The starting design is a 74-residue minibinder that lays its β-strands against a bacterial cupin type-2 domain-containing protein. Every structure and effect described here rests on computation, not measurement.

Target sequence: MSNQRIFDMELVKVESLEKAVKTPFYQTDSTGGSVWVIKPGQTLPKHYHHNSDDIWVILQGTGVFYPTPDTEVPFTKGQVIVSKKGECHGAKNTGTEDIVFVSIVAPVPSDYDPVTTN

Starting design: MLDFESDEIGLAPIFIKDDKVSITIKFIDDDGAIKEYKANLKLEDLLNSDYEIEVDDIYEDDDTIYISAFIKKK

Predicted starting complex, target first:
């Protein structure tokens, strides 16, 4: 990265008509930040980070969060969701506007462990 | 076509389905201005490009591999 310290999520974010999109915007030796866009009906697959916490800051939209493979909890803009190492997390856009949130993982590098279906 | 003139680091979500790559690259200059490029290309062409890809994350669903990456000219 250059010396950029200030990021506008409306300029950084990328969306897709097909799939939820994660766009990274910074990484340090310790943490990394990305922005997610999840359009209505799209899903961020349930997964775990065993080596990292994942903090979501919800900037826009309404949906359901998956705190376990089998449960869901509604969320909306203005909320922060904390998934500690080893905790399931995922989301689905059940609303009518795009979900936009910042994801910060700490420490980096993160790992990805998908929740197996059924 | 992956042919852009920037020395800045690009912020790039990349989607791979079979051998087809869809990429969006956003550059943010020192003044905070943003420039965006989009391309569809074959995986072979991305790997043979003049661009170095630093992977941030790789994840997948049933039919697509997703890479979130930083990209810059070699």
């Amino acid at each position: 990265m250059s010396n950029q310290r200030i990021f506008d999520m409306e300029l950084v974010k990328v969306e897709s008509l097909e799939k939820a999109v994660k766009t990274p915007f910074y990484q340090t030796d310790s943490t990394g930040g990305s922005v997610w866009v999840i359009k209505p009906g799209q899903t961020l697959p349930k997964h775990y980070h065993h080596n990292s916490d994942d903090i979501w800051v919800i900037l826009q939209g309404t949906g359901v969060f998956y705190p376990t493979p089998d449960t869901e909890v509604p969320f909306t803009k203005g909320q922060v969701i904390v998934s500690k190492k080893g905790e399931c997390h995922g989301a689905k856009n059940t609303g009518t506007e795009d979900i936009v949130f910042v994801s910060i993982v700490a420490p980096v590098p993160s790992d990805y462990d998908p929740v197996t279906t059924n | 076509m992956l042919d852009f003139e920037s020395d800045e680091i690009g912020l790039a979500p990349i989607f791979i389905k079979d051998d087809k790559v869809s990429i969006t690259i956003k550059f943010i200059d020192d003044d905070g201005a943003i420039k965006e490029y989009k391309a569809n290309l074959k995986l072979e062409d991305l790997l043979n490009s003049d661009y170095e890809i630093e992977v941030d994350d790789i994840y997948e669903d049933d039919d697509t591999i997703y890479i979130s990456a930083f990209i810059k000219k070699k």

On the binder's first strand, L11, P13 and F15 cover a largely nonpolar patch that includes target V14, V21, T23 and F25. From the second strand, K26 hydrogen-bonds to the target backbone at L11 and K13. The fourth strand brings acidic side chains, with D56 and D57 pairing with target K22 and D61 with target K19, while its Y59 reaches target W36 and Y112. On the fifth strand, Y66 leans on target K19, S68 sits against target K22 and P24, and F70 lies along the target from P24 to Q27. Each candidate is made from the best design so far, the current lead, and compared with it.

Given I34T+E36Q, the model would expect essentially unaltered binding. Both positions are on the binder's third strand. Threonine at 34 rests against target L11 as isoleucine does, and position 36 has no lasting contact as either acid or amide. A smaller β-branched side chain seems sufficient beside this leucine, but neither substitution is kept.

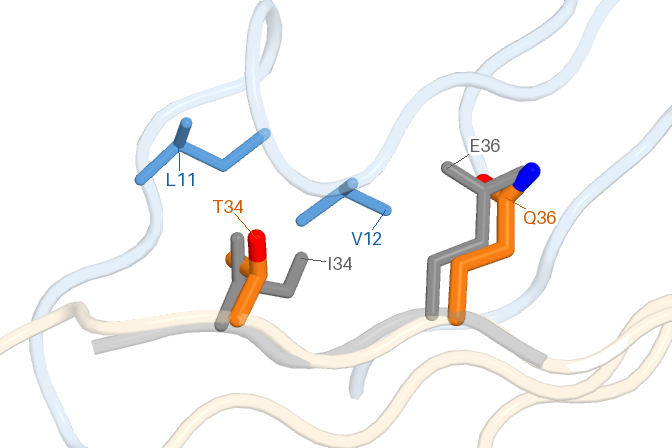
Binder I34T+E36Q near target L11 and V12, with old side chains in gray, new ones in orange and target residues in blue. Only one of the repeated predictions is pictured each time, with dashes for its possible hydrogen bonds; the text follows the consensus of the predictions, so the two can differ.

With D57E in place, the binder is predicted to roughly match the current lead. Glutamate lengthens this fourth-strand side chain by a methylene and preserves the salt bridge to target K22. A flexible lysine can presumably meet either acid. The starting design remains the lead.

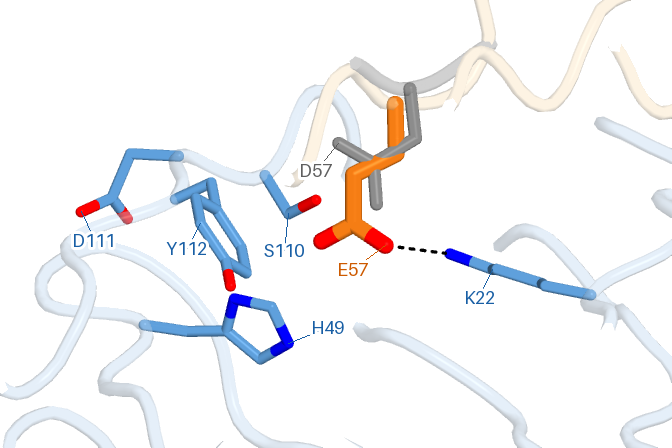
Binder D57E with target K22, H49, S110, D111 and Y112.

If Y66Q were made, binding to the target would probably be improved. The fifth-strand tyrosine lies against target K19, whereas glutamine hydrogen-bonds to the target backbone at A20 and K22. Its amide can both donate and accept hydrogen bonds, which likely suits this accessible main chain better than a ring does. Binder Y59 also picks up contact with target H47, and binder D61 with target P45. This candidate becomes the current lead.

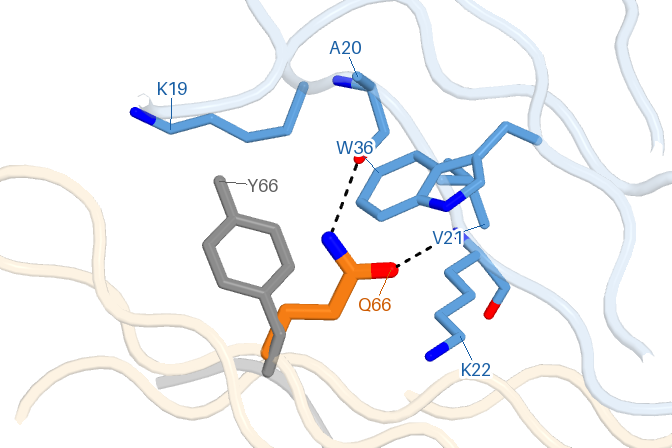
Binder Y66Q beside target K19, A20, V21 and K22.

Should F15Q+Q66Y be made, recognition of the target is expected to deteriorate sharply. In the lead, binder F15 covers target K19 and V21, and binder Q66 bonds to the neighbouring target backbone. The candidate makes the first position polar and returns the second to tyrosine. It cannot be placed reliably on the target, so its new contacts are unknown. Giving up the glutamine plausibly accounts for part of the loss, and the pair is dropped.

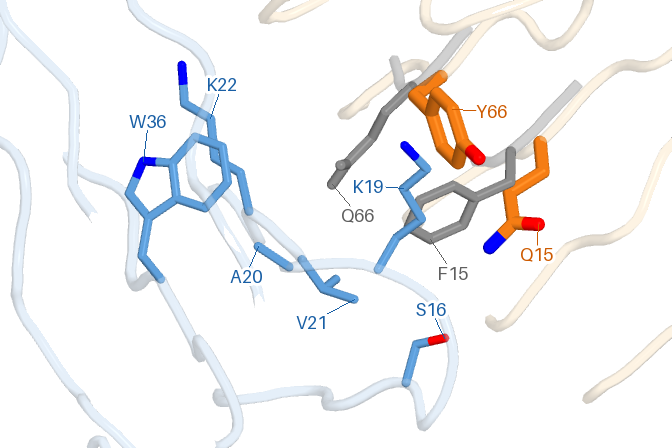
Binder F15Q+Q66Y with target S16, K19, A20, V21 and K22.

As far as predicted binding goes, K26D+S68Q is strongly detrimental. Binder K26 donates hydrogen bonds to the target backbone at L11 and K13, which a short, negative aspartate cannot do. Binder S68 fits against target K22 and P24, where glutamine may be too large. No dependable model of the complex emerges, and either substitution could be responsible. The lead is unchanged.

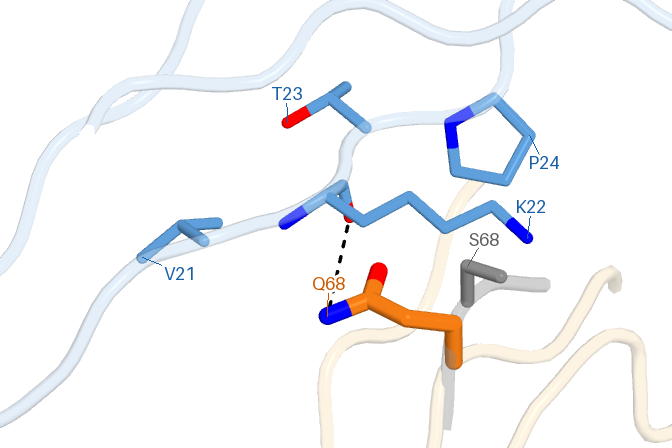
Binder S68Q facing target V21, K22, T23 and P24.

With F15I+I58D, the binder likely ranks below the current lead. Isoleucine at 15 no longer keeps the contact that phenylalanine has with target K19 and V21, suggesting that the ring's reach matters. Position 58, on the fourth strand, only grazes target Y112 before and after, although aspartate is generally a poor strand former. Nearby, binder Y59 trades packing against target K22 and H47 for a hydrogen bond to the target A20 backbone. The effects of the substitutions cannot be separated, and neither is retained.

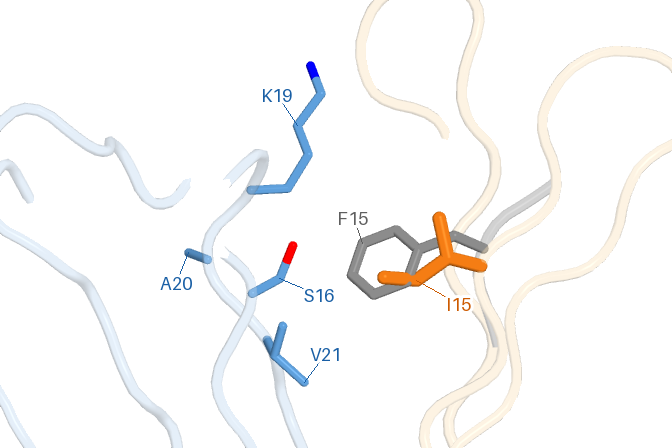
Binder F15I near target S16, K19, A20 and V21.

Given S68Y, the model would expect greatly diminished binding. Serine sits close against target K22 and P24, between binder Q66 and F70 on the same face of the fifth strand. With tyrosine there, the binder's position on the target becomes uncertain. A reasonable inference is that the ring has no room and holds the strand away from the target. Serine stays.

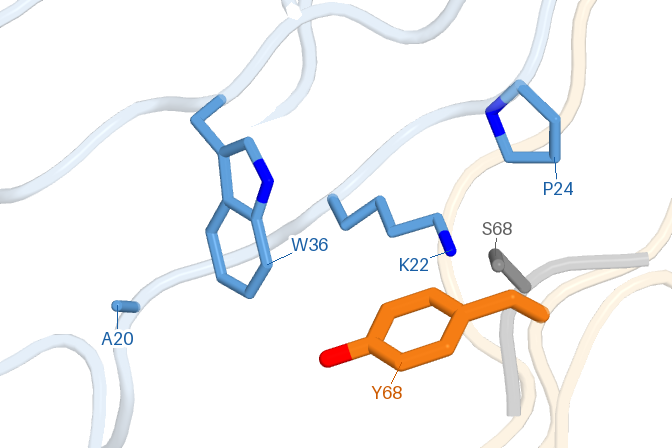
Binder S68Y with target A20, K22, P24 and W36.

With I58Y+A69L in place, the binder is predicted to underperform the current lead by a wide margin. Binder I58 only brushes target Y112, and binder A69 is similarly marginal at target P24, so the existing contacts do not explain the result. The candidate yields no trustworthy bound arrangement. Enlarging side chains on both the fourth and fifth strands might disturb the binder's own packing, but that is conjecture. The pair is discarded.

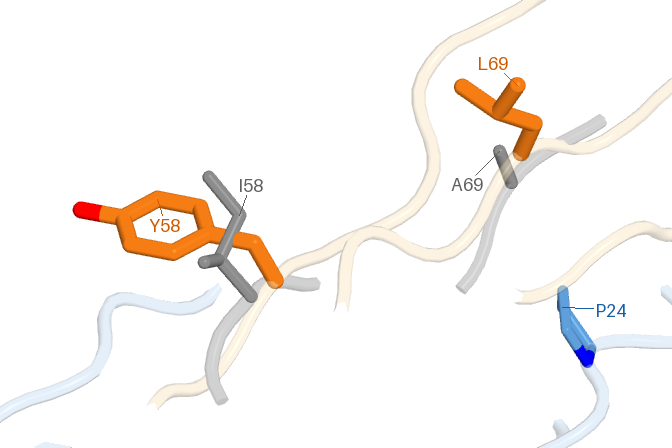
Binder I58Y+A69L shown with target P24.

If M1G+Y59F were made, binding would probably be improved. Binder residue 1 stays clear of any persistent contact in either form. At 59, phenylalanine keeps the packing against target K22, W36 and Y112, while giving up tyrosine's hydrogen bond to K22 and its contact with target H47. The backbone of binder D61 gains a hydrogen bond to target K19. A plain ring may suit these aromatic neighbours, although no candidate tests Y59F alone. Both substitutions enter the current lead.

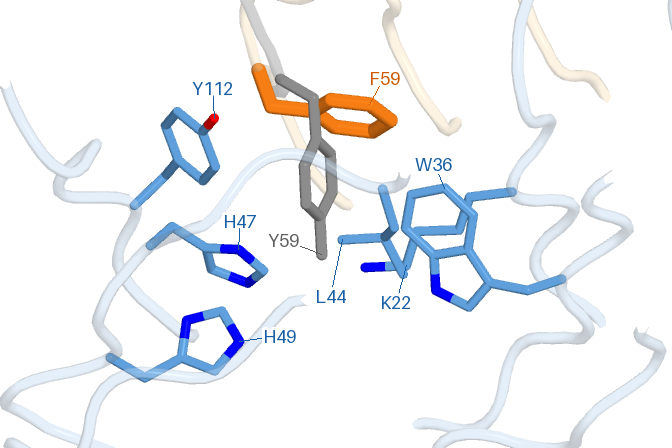
Binder Y59F among target K22, W36, H47 and Y112.

Should F70V be made, modelled recognition of the target will deteriorate severely. The fifth-strand phenylalanine spans target P24, F25, Y26 and Q27 and also touches target M1. With valine, no binding mode can be assigned with confidence. Valine is hydrophobic and comfortable in a strand, so the loss probably reflects the missing breadth and reach of the ring. The lead keeps F70.

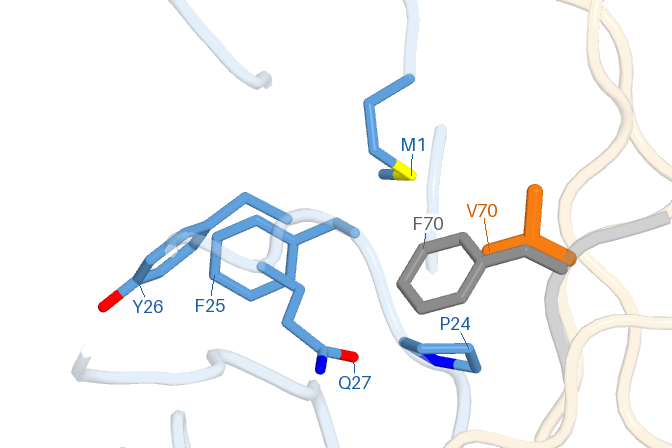
Binder F70V with target M1, P24, F25, Y26 and Q27.

As far as binding the target goes, Q66E is predicted to be highly detrimental. Glutamate retains the hydrogen bond to the target K22 backbone but loses the one to A20. It has nearly the shape of glutamine, yet its carboxylate cannot donate to a backbone carbonyl, which suggests that the donor group is central here. Hydrogen bonds from the binder backbone also disappear, between E60 and target Y112 and between D61 and target K19. Glutamine is retained.

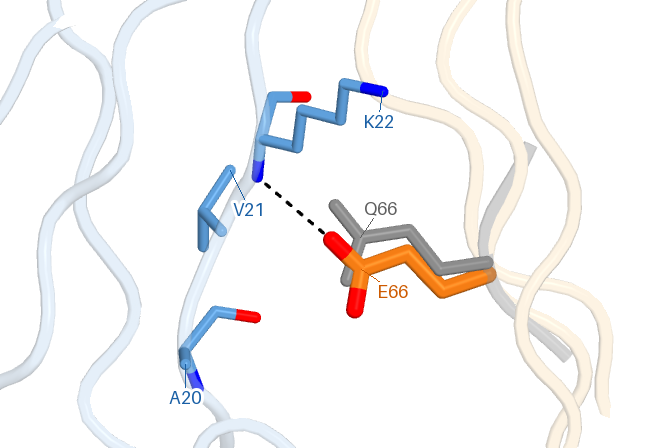
Binder Q66E alongside target A20, V21 and K22.

With D57E+I58M, the binder is expected to rank above the current lead. Glutamate at 57 holds the salt bridge to target K22 and now also lies against target Y112, which methionine at 58, like isoleucine, only skims. Some contacts lapse, including hydrogen bonds from binder D56 to target Q27 and from the binder E60 backbone to target Y112. Because D57E alone is neutral in the starting design, the gain may come from methionine, from the combination, or from the intervening substitutions. Both are carried into the new lead.

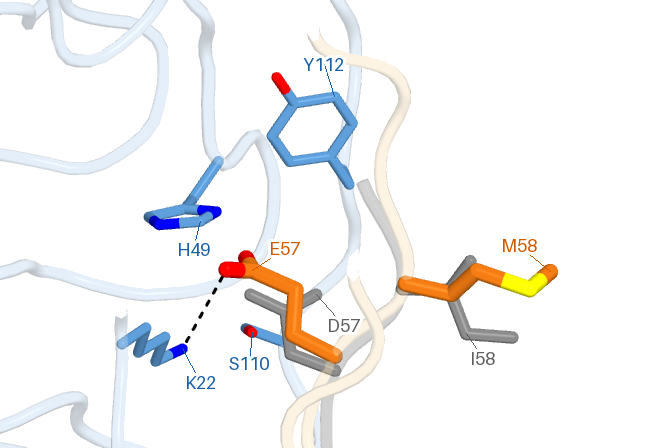
Binder D57E+I58M near target K22, H49, S110 and Y112.

Given F15M+F70G, the model would expect much weaker binding. Methionine at 15 still reaches target K19 but not V21. Glycine at 70 has no side chain to cover target P24 through Q27, and it may also loosen the strand. Elsewhere, binder D56 loses its salt bridge to target K22, and binder I28 leaves target Q4 and F7. The F70V result makes the missing ring at 70 a likely cause, though F15M may contribute. The candidate is set aside.

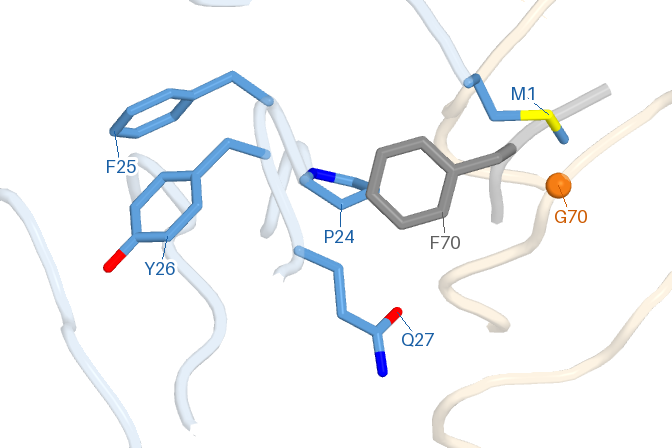
Binder F70G opposite target M1, P24, F25, Y26 and Q27.

With I34T+Q66Y in place, the binder falls far short of the current lead in predicted binding. Threonine again maintains contact with target L11. Tyrosine at 66 goes back to leaning on target K19 in place of bonding to the backbone at A20 and K22, and binder D61 loses its backbone hydrogen bond and packing with that same K19. Since I34T is tolerated in the first candidate and Y66Q helps by itself, position 66 is the probable source of the loss. Neither substitution is adopted.

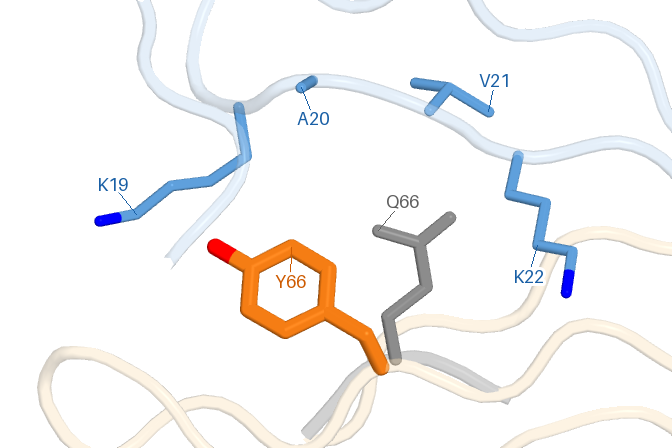
Binder Q66Y next to target K19, A20, V21 and K22.

If P13V+T64I were made, binding would probably be left about where it is. Valine on the first strand covers the same target residues as proline, V14, V21 and T23, so either compact nonpolar side chain seems to fit. On the fifth strand, isoleucine at 64 settles against target K19, which threonine hardly reaches, but binder D61 stops packing there. That exchange may cancel out, and the lead stays as it is.

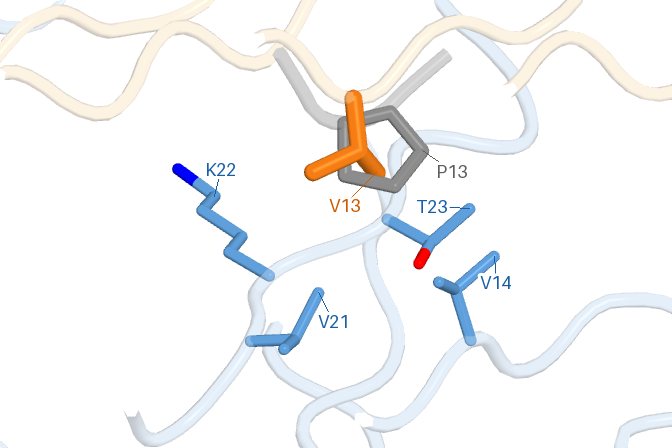
Binder P13V with target V14, V21, K22 and T23.

Should E5D+I34V be made, recognition of the target is predicted to continue much as before. Binder position 5 is in a loop, and neither acid engages the target consistently. Valine at 34 is a carbon smaller than isoleucine and still meets target L11, in keeping with a site that accepts several β-branched residues. The substitutions are not taken forward.

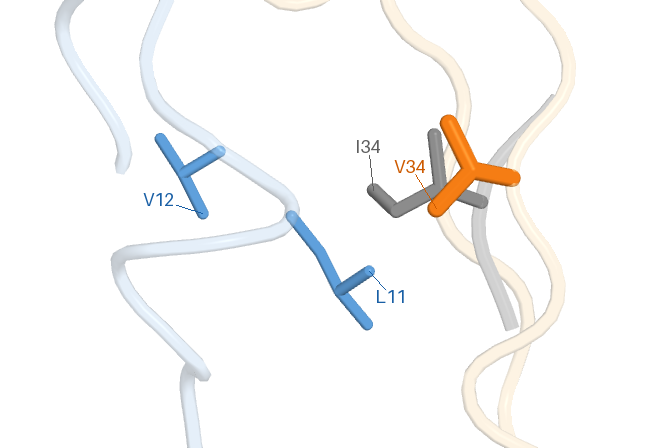
Binder I34V beside target L11 and V12.

For computed binding to the target, L11K+E57D is markedly detrimental. Binder L11 rests on target F25; lysine keeps that contact and adds target P24, but brings a charge onto a nonpolar surface, probably at the cost of shedding water. Aspartate at 57 preserves the salt bridge to target K22 while losing contact with target Y112. Binder I28 also parts from target Q4 and F7. The share of each substitution is unresolved, and both are rejected.

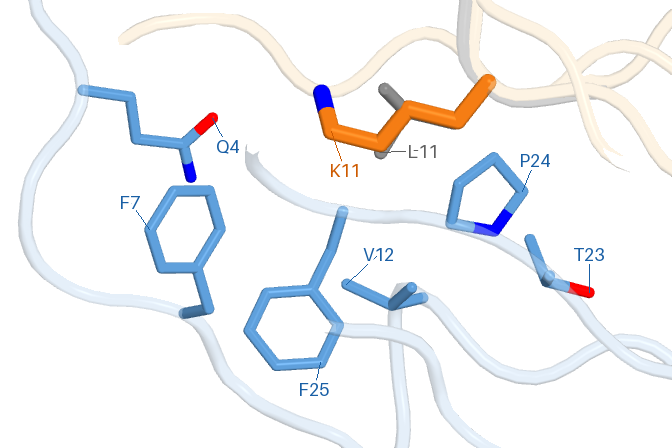
Binder L11K with target Q4, F7, V12, P24 and F25.

The best design overall is the lead produced by D57E+I58M. It carries M1G+D57E+I58M+Y59F+Q66 in place of the original residues, the last through Y66Q, and is predicted to bind far better than the starting design, with a confidently modelled interface.

Final design: GLDFESDEIGLAPIFIKDDKVSITIKFIDDDGAIKEYKANLKLEDLLNSDYEIEVDEMFEDDDTIQISAFIKKK

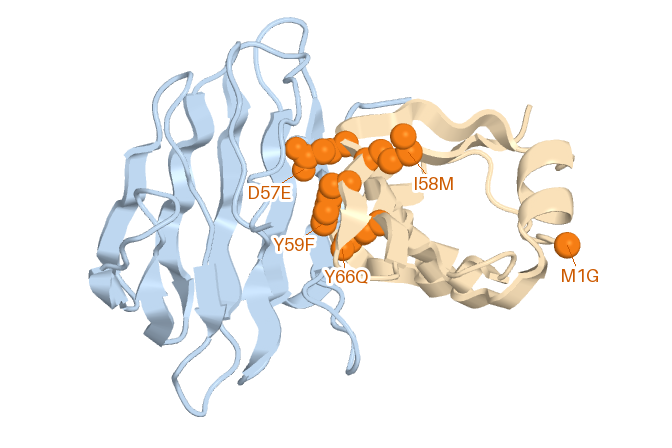
The final complex, with the target in pale blue, the binder in pale orange and side chains that differ from the start as orange spheres.

The predictions favor a binder that follows the target from K19 to Q27 with closely matched side chains. The clearest preferences, each supported by a single substitution, lie on the binder's fifth strand: glutamine at 66 to bond with the target backbone at A20 and K22, a small residue such as serine at 68 against target K22 and P24, and a broad aromatic ring at 70 over target P24 to Q27.

Around that strand, the favored design has phenylalanine at 59 against target W36 and Y112, acids at 56 and 57 for target K22, and acids at 61 and 62 for target K19. Glutamate at 57 is favored together with methionine at 58. The design also keeps binder L11 and F15 on largely nonpolar surface and binder K26 on the target backbone, although the evidence for these comes only from paired substitutions. Binder positions 13 and 34 appear to tolerate other compact side chains.

The changes to avoid, by these predictions, are an acid or tyrosine at 66, bulk at 68 and loss of the ring at 70. With less certainty, they also argue against a charge at 11, an acid at 26, replacing the phenylalanine at 15, and enlarging 58 and 69 together.